Researcher: The target is DNA primase from Oscillatoriales, possibly just one domain of it: MISFLWLIQSAEFPNTMISEVHVLNSMKISSEFAVRLTRLNSNKMIRVIVFLETETEAQQKSPQEVQEIAENKLNNIRPILTKYQAELLSEHPNIFGSIGVNITVAGVYALLESPSVKMIMEDQGIFPR

The starting design is a 63-residue minibinder: MSARGLTLADALRQREWFERRLDRRIRRMRERGMPEALVRSAEEWKRRVMEHMDRIVELYRQQ

Folding the sequences together gives this model.
Amino acid sequence: MISFLWLIQSAEFPNTMISEVHVLNSMKISSEFAVRLTRLNSNKMIRVIVFLETETEAQQKSPQEVQEIAENKLNNIRPILTKYQAELLSEHPNIFGSIGVNITVAGVYALLESPSVKMIMEDQGIFPR
Amino acid sequence: MSARGLTLADALRQREWFERRLDRRIRRMRERGMPEALVRSAEEWKRRVMEHMDRIVELYRQQ
Repeated sequence: MISFLWLIQSAEFPNTMISEVHVLNSMKISSEFAVRLTRLNSNKMIRVIVFLETETEAQQKSPQEVQEIAENKLNNIRPILTKYQAELLSEHPNIFGSIGVNITVAGVYALLESPSVKMIMEDQGIFPR
Repeated sequence: MSARGLTLADALRQREWFERRLDRRIRRMRERGMPEALVRSAEEWKRRVMEHMDRIVELYRQQ
């Protein structure tokens, strides 16, 4: 029942809204997260996991080199973090080049435009402590 | 420095932690009756995250 109603209502949704979700979804966030972002106030604080882009110079040879690149990419996004009053949930990226961030929805959109950011996901209790 | 203190077993354990929690999230999306397109998108996104983590795990295997 609910699935059928969703199909009918999504056929009536403006193509502009769907197109904006796909543009913002630039392969860095899921469609589910992109839809959720459109329903939140831009000032709302959300907790996200940011995966930093560590493969740009590729031939990395060790886990330590990945983490060093992640540190550099974290430094590249610090102006965005400051502008949107973000709080880092750890001092350093983890071994996978990711870091927890509490930031506004507007800040998430700004992070999505950064070439230093590979992927962003909402942290609903997934991020390891 | 922190990567020097971790082992392949640690990397695999953290990878499994992520996978388990992503699976739980997707299961809850299905239980809530979320549209199939959104569930499929979450599954595809989970695959991309796990592929990234598998590349990092491979670096630990090659040490």

Where do they meet?

Modeller: The binder lays two helices across a largely hydrophobic surface that includes the target's Ile49, Phe51, Phe96, Met119 and Met121. At the polar edges, binder Arg25 and Arg55 form salt bridges with target Glu32 and Glu55, respectively. None of these binders has been made or tested; structures and binding effects alike are computed.

Researcher: The start is our first working design, and each round mutates whichever binder is best so far. Is it true that Leu59Gln would leave binding unaffected?

Modeller: No, predicted binding drops, so leucine stays. Late in helix 2, Leu59 rests against target Pro63. Glutamine instead touches target Gln60 and hydrogen-bonds to the neighboring Lys61 backbone, while binder Ile56 loses target Val66. The new bond probably does not repay the lost hydrophobic packing.

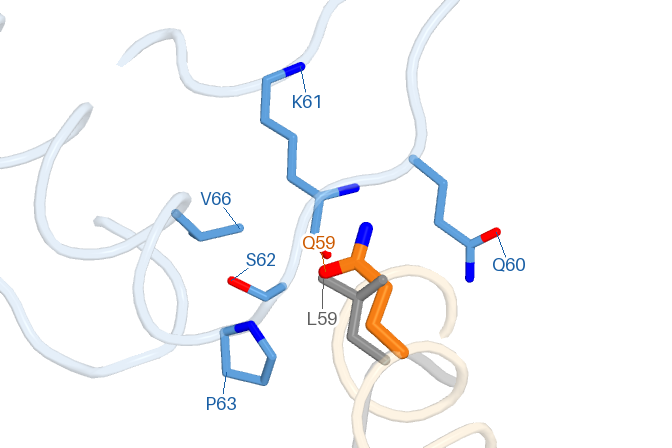
Leu59Gln, with the old side chain gray, the new one orange, and target residues including Gln60, Lys61 and Pro63 blue. Only one of the repeated predictions is pictured each time, with dashes for its possible hydrogen bonds; the description keeps to bonds found in a majority of the models.

Researcher: Does Arg48Lys weaken the interaction?

Modeller: No, the modelled interaction is essentially unaffected. Arg48, in helix 2, hydrogen-bonds to the backbone of target Met27. Lysine keeps the charge but only grazes target Ser26 and Met119, suggesting that the bond contributes little. A tie leaves the working design as it is.

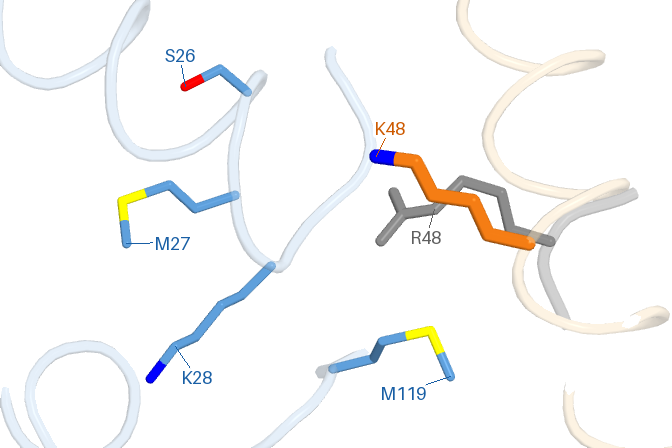
Arg48Lys beside target Ser26, Met27, Lys28 and Met119.

Researcher: If the binder carried Ser2Asn, would binding get stronger?

Modeller: No, it is predicted to stay about the same. Position 2 lies in the opening loop, where neither small polar side chain makes a lasting contact with the target. Serine stays.

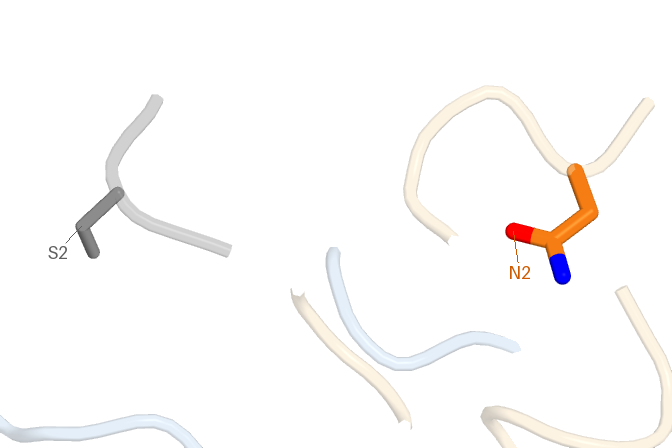
Ser2Asn, with the old binder laid onto the new pose and no target residue close enough to draw.

Researcher: True or false: with Leu59Arg, the binder no longer binds as well as the working design.

Modeller: True, it is predicted to bind less well. Arginine keeps the contact with target Pro63, adds a salt bridge to target Glu55 and bonds to the target's Lys61 backbone. However, binder Ser41 and Gln63 lose hydrogen bonds elsewhere. As with glutamine, added polar contacts seem a poor substitute for a compact hydrophobic side chain, and leucine remains.

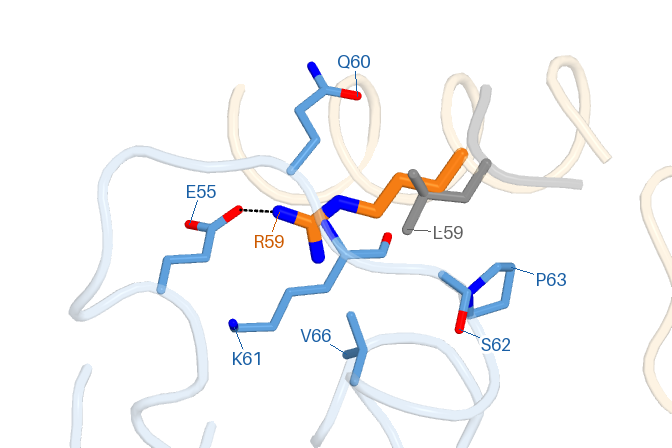
Leu59Arg with target Glu55, Lys61 and Pro63.

Researcher: Should I expect Tyr60Val to boost binding?

Modeller: No, expect no change. Near the end of helix 2, Tyr60 lies against target Pro63 and Ile95. The smaller valine reaches only the proline, while binder Val57 picks up target Phe96, which may compensate. Tyrosine stays.

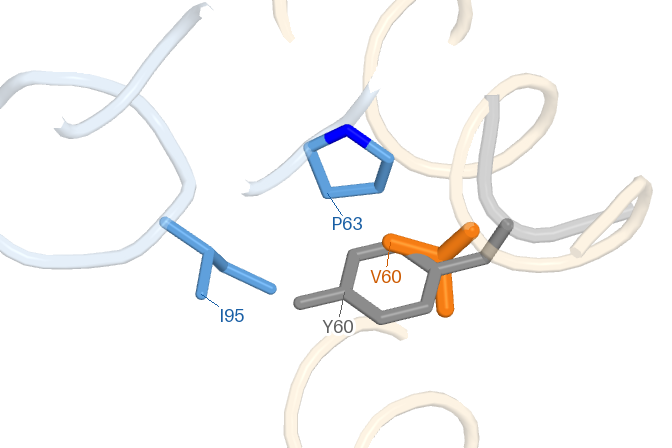
Tyr60Val next to target Pro63 and Ile95.

Researcher: Is it true that Arg48Ile would leave binding unaffected?

Modeller: Yes, essentially unaffected in the prediction, so it is not adopted. Isoleucine cannot make arginine's bond to the target's Met27 backbone and only brushes target Met119. Even the positive charge appears dispensable here.

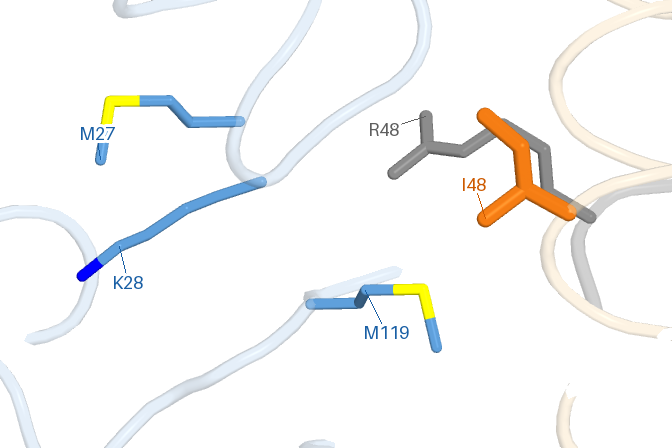
Arg48Ile near target Met27, Lys28 and Met119.

Researcher: Does Gln14Ile weaken the interaction?

Modeller: No, computed binding is essentially unchanged. Gln14, in helix 1, touches target Phe96, and isoleucine extends that to target Ile95 and Pro128. A nonpolar side chain suits such neighbors, but binder Met53 loses target Phe51, perhaps cancelling any benefit. The mutation is not kept.

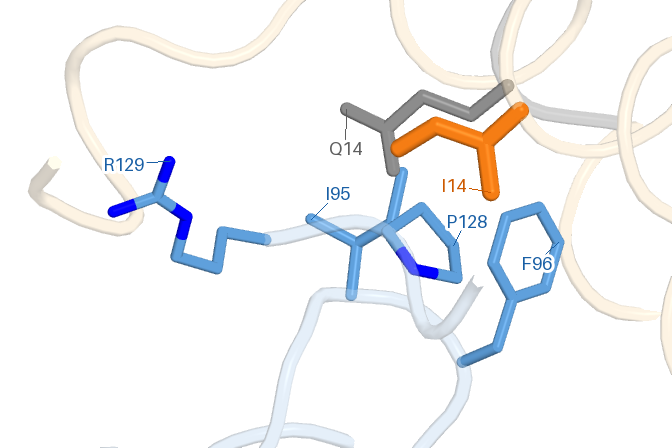
Gln14Ile with target Ile95, Phe96 and Pro128.

Researcher: If the binder carried Arg4Pro, would it bind more strongly?

Modeller: No, predicted binding stays about level. Arg4, in the opening loop, only skims target Gln64, and proline has no stable contact. There seems to be little to lose or gain, and arginine remains.

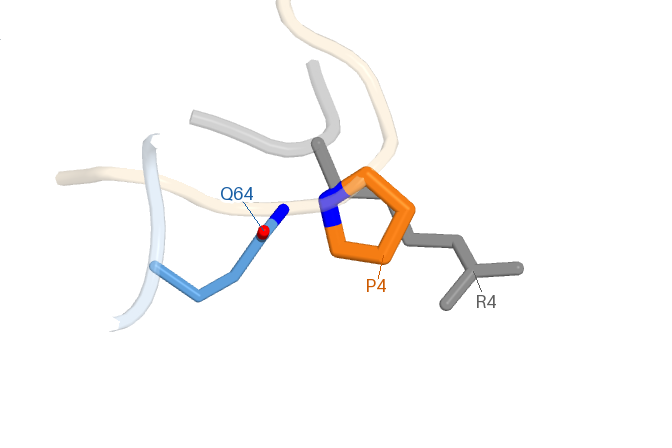
Arg4Pro near target Gln64.

Researcher: True or false: with Leu59Asp, the binder falls short of the working design.

Modeller: True, it is predicted to bind far less well, so leucine stays. Aspartate trades target Pro63 for Gln60, binder Ile56 loses target Val66, and binder Trp45 loses target Ile120 and Met121. Like glutamine and arginine, it puts a polar group where hydrophobic packing seems preferred. Its short reach and negative charge, with target Glu55 in the vicinity, may explain the larger penalty.

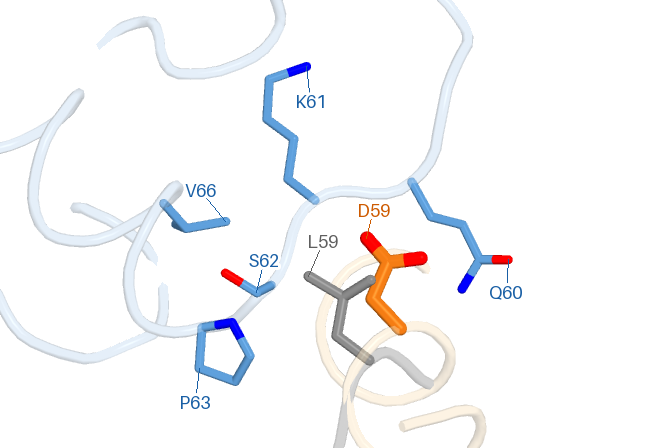
Leu59Asp with target Gln60, Pro63 and Val66.

Researcher: Should I expect Gln14Met+Met53Ala to boost binding?

Modeller: Yes, a boost is predicted, and this becomes the working design. Where glutamine touched only target Phe96, Met14 also covers target Asn94 and Ile95. In helix 2, Ala53 gives up methionine's contact with target Phe51 but keeps Phe96, which binder Arg15 and Phe18 now reach too. A flexible hydrophobic chain on one helix and less bulk on the other may seat that ring better. The mutations arrive together, so neither gets the credit alone.

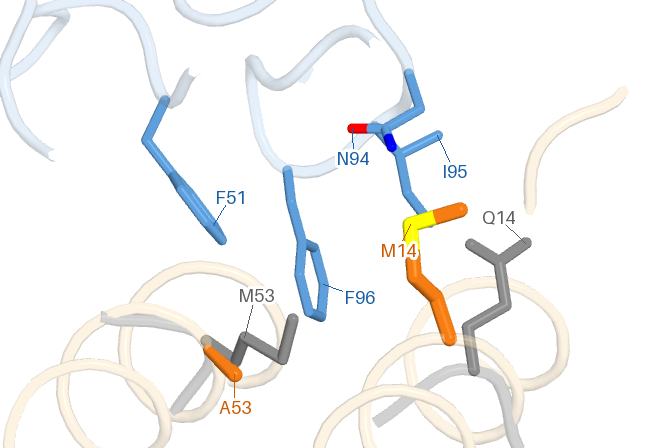
Gln14Met+Met53Ala with target Phe51, Asn94, Ile95 and Phe96.

Researcher: Is it true that adding Leu6Ala would leave binding unaffected?

Modeller: No, predicted binding rises, and the mutation is carried forward. Leu6, in the opening loop, presses against target Ile95. Alanine touches it only lightly, and binder Met1 now reaches it. The smaller side chain may let the loop settle more comfortably, though the contacts do not clearly explain the gain.

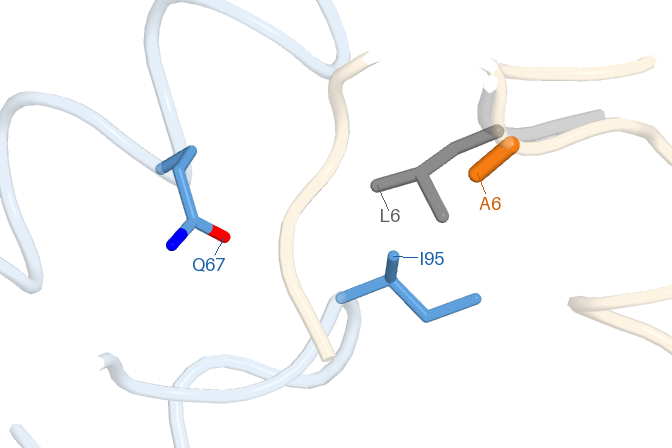
Leu6Ala beside target Gln67 and Ile95.

Researcher: Does Arg55His weaken the interaction?

Modeller: No, the modelled interaction is essentially unaffected. Binder Arg55, in helix 2, forms a salt bridge with target Glu55 but also sits near the positive target Lys118. Histidine hydrogen-bonds to that glutamate instead. Being mostly neutral, it may shed attraction and repulsion in similar measure. Arginine stays.

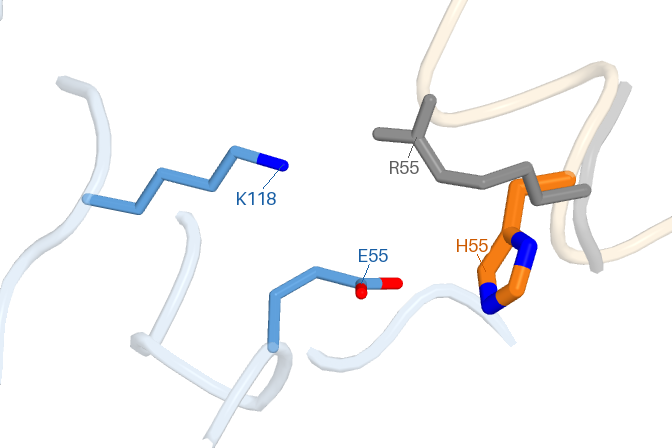
Arg55His with target Glu55 and Lys118.

Researcher: If the binder carried Met1Leu+Trp45Ile, would binding get stronger?

Modeller: No, it is predicted to weaken sharply, and the pair is set aside. In the working design, Met1 touches target Ile95, while Trp45 in helix 2 spans the target stretches Lys28 to Ser30 and Met119 to Met121. The mutant cannot be placed reliably on the target, so its contacts are unknown. Losing that broad aromatic surface is a plausible cause, but this round does not separate the mutations.

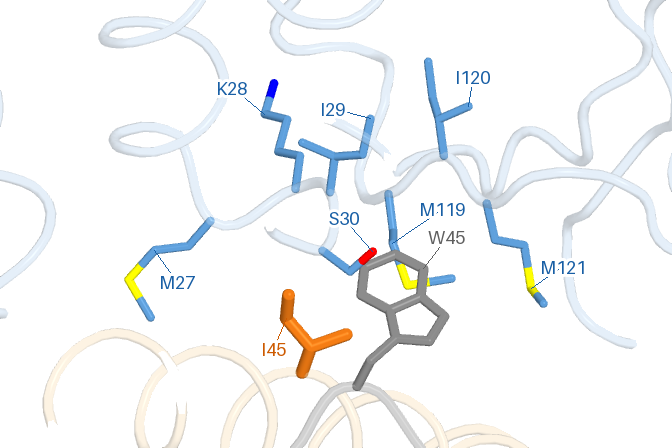
Trp45Ile with target Lys28, Ile29, Ser30, Met119, Ile120 and Met121.

Researcher: True or false: with Arg28Tyr+Tyr60Leu, the binder no longer binds as well.

Modeller: True, computed binding is much poorer, and neither is kept. Position 28, in helix 1, has no lasting target contact before or after, and Leu60 touches target Pro63 as tyrosine did. Elsewhere, binder Met1 and Met14 lose target Ile95, and binder Ala3 loses target Gln67. That hints at a shifted fit, but the contacts do not show which mutation is responsible, and valine was tolerated at position 60 earlier.

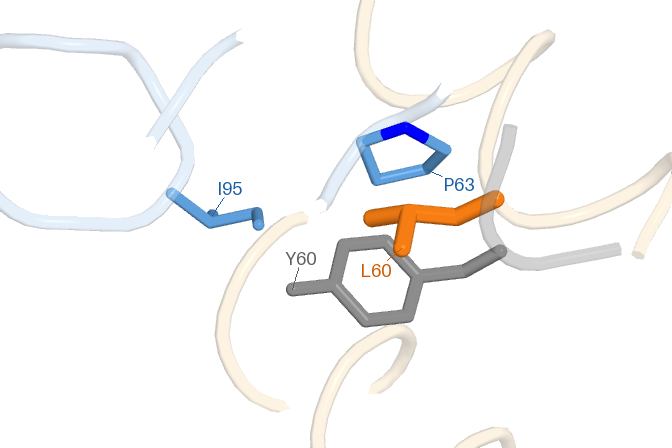
Tyr60Leu beside target Pro63 and Ile95.

Researcher: Should I expect Arg48Leu to boost binding?

Modeller: No, expect no change. Leucine gives up the bond to the target's Met27 backbone and keeps only a glancing contact with target Met119. Together with lysine and isoleucine, it suggests a permissive position. Arginine remains.

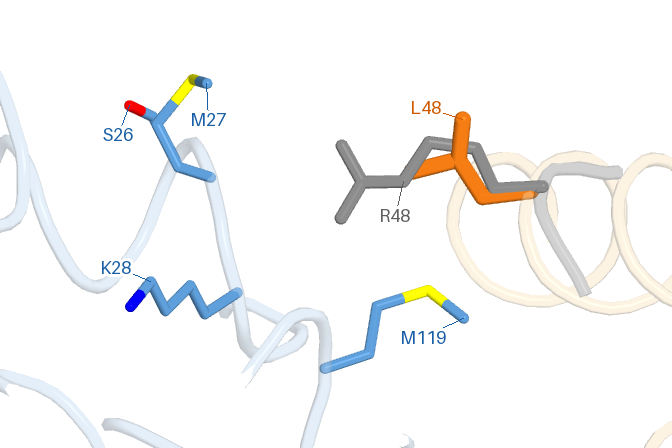
Arg48Leu near target Ser26, Met27 and Met119.

Researcher: Is it true that Met1Ala would leave binding unaffected?

Modeller: Yes, predicted binding is essentially the same. The binder's first residue stops resting on target Ile95 and forms a backbone-to-backbone hydrogen bond with target Arg129. The chain end may simply have alternative placements of similar worth. Methionine stays.

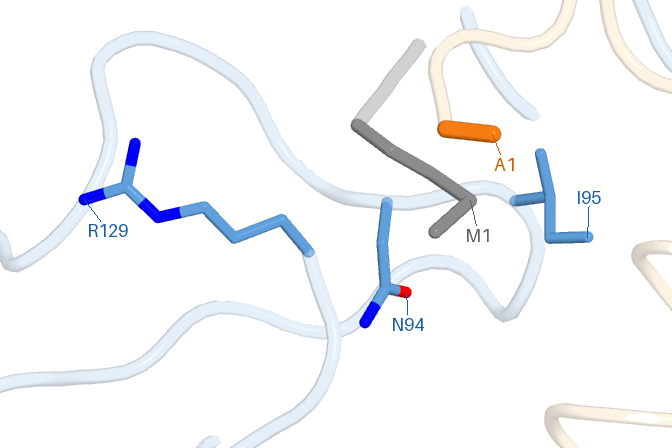
Met1Ala with target Asn94, Ile95 and Arg129.

Researcher: Does Ala3His weaken the interaction?

Modeller: No, it is essentially unaffected in the prediction. Ala3, in the opening loop, sits against target Gln67. The bulkier histidine finds no steady partner, and binder Met1 leaves target Ile95, so these loop contacts probably count for little. Alanine stays.

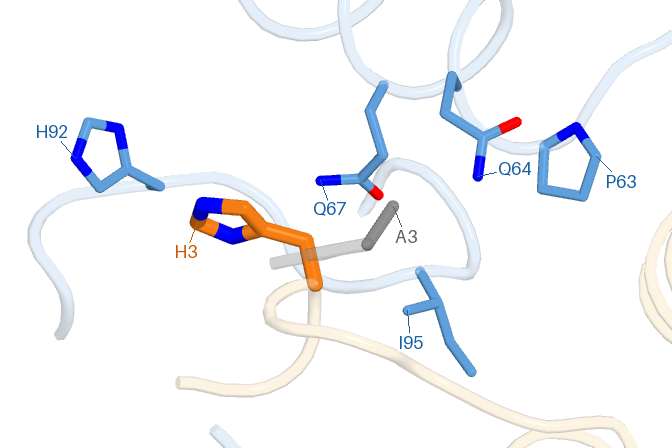
Ala3His near target Pro63, Gln64, Gln67 and Ile95.

Researcher: If the binder carried Trp45Phe, would binding get stronger?

Modeller: Yes, it is predicted to strengthen, and phenylalanine joins the working design. It covers the same target residues as tryptophan, Lys28 to Ser30 and Met119 to Met121. Nearby, binder Ser41 gains packing against target Ser31, and binder Arg48 bonds to the target's Ser26 backbone. Farther off, binder Arg15 regains target Phe96. The smaller ring may let the helix sit more snugly while preserving a flat hydrophobic face.

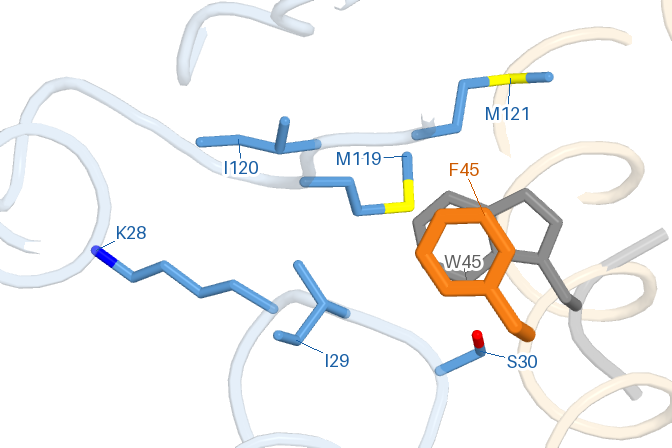
Trp45Phe with target Lys28, Ile29, Ser30, Met119, Ile120 and Met121.

Researcher: True or false: with Arg25Ser, the binder no longer matches the working design.

Modeller: False; it is predicted to bind just as well. Arg25, in helix 1, makes a salt bridge with target Glu32 and a hydrogen bond to target Gln124, and serine reaches neither. Water competes for such interactions, so they may be worth little, or a new bond from binder Arg21 to the target's Glu122 backbone may compensate. Arginine is retained.

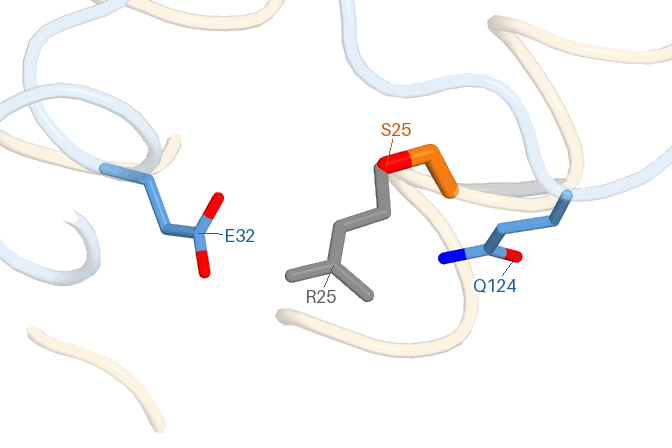
Arg25Ser with target Glu32 and Gln124.

Researcher: Which design ranks best overall?

Modeller: The one carrying Leu6Ala+Gln14Met+Trp45Phe+Met53Ala. It is predicted to bind far better than the start, with a confidently modelled interface. Its sequence is: MSARGATLADALRMREWFERRLDRRIRRMRERGMPEALVRSAEEFKRRVMEHADRIVELYRQQ

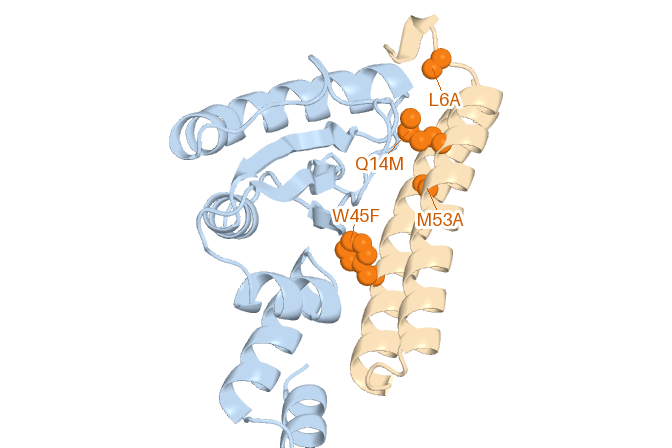
The whole final complex, with the target pale blue, the binder pale orange and side chains that differ from the start as orange spheres.

Researcher: So what does this target want from a binder?

Modeller: The predictions favor hydrophobic side chains sized to fit. At binder position 45, against target Ile29, Met119 and Met121, they prefer phenylalanine to tryptophan. Around target Ile95 and Phe96, they favor Met14 paired with a small Ala53, and alanine over leucine at position 6. Beside target Pro63, Leu59 outranks each polar replacement. Binder Phe18, Val49, His52 and Ile56 fill out the modelled interface, though no mutation probes them.

The predictions argue against polar or charged residues at position 59, especially aspartate. They also strongly disfavor Met1Leu+Trp45Ile and Arg28Tyr+Tyr60Leu, so keeping an aromatic ring at 45 and treating Leu60 warily is prudent, although neither effect is isolated. The binder's first four residues and its arginines at 25, 48 and 55 tolerate the individual substitutions considered. Predicted binding here seems to depend more on how well the nonpolar surfaces fit than on extra hydrogen bonds or salt bridges at the edges.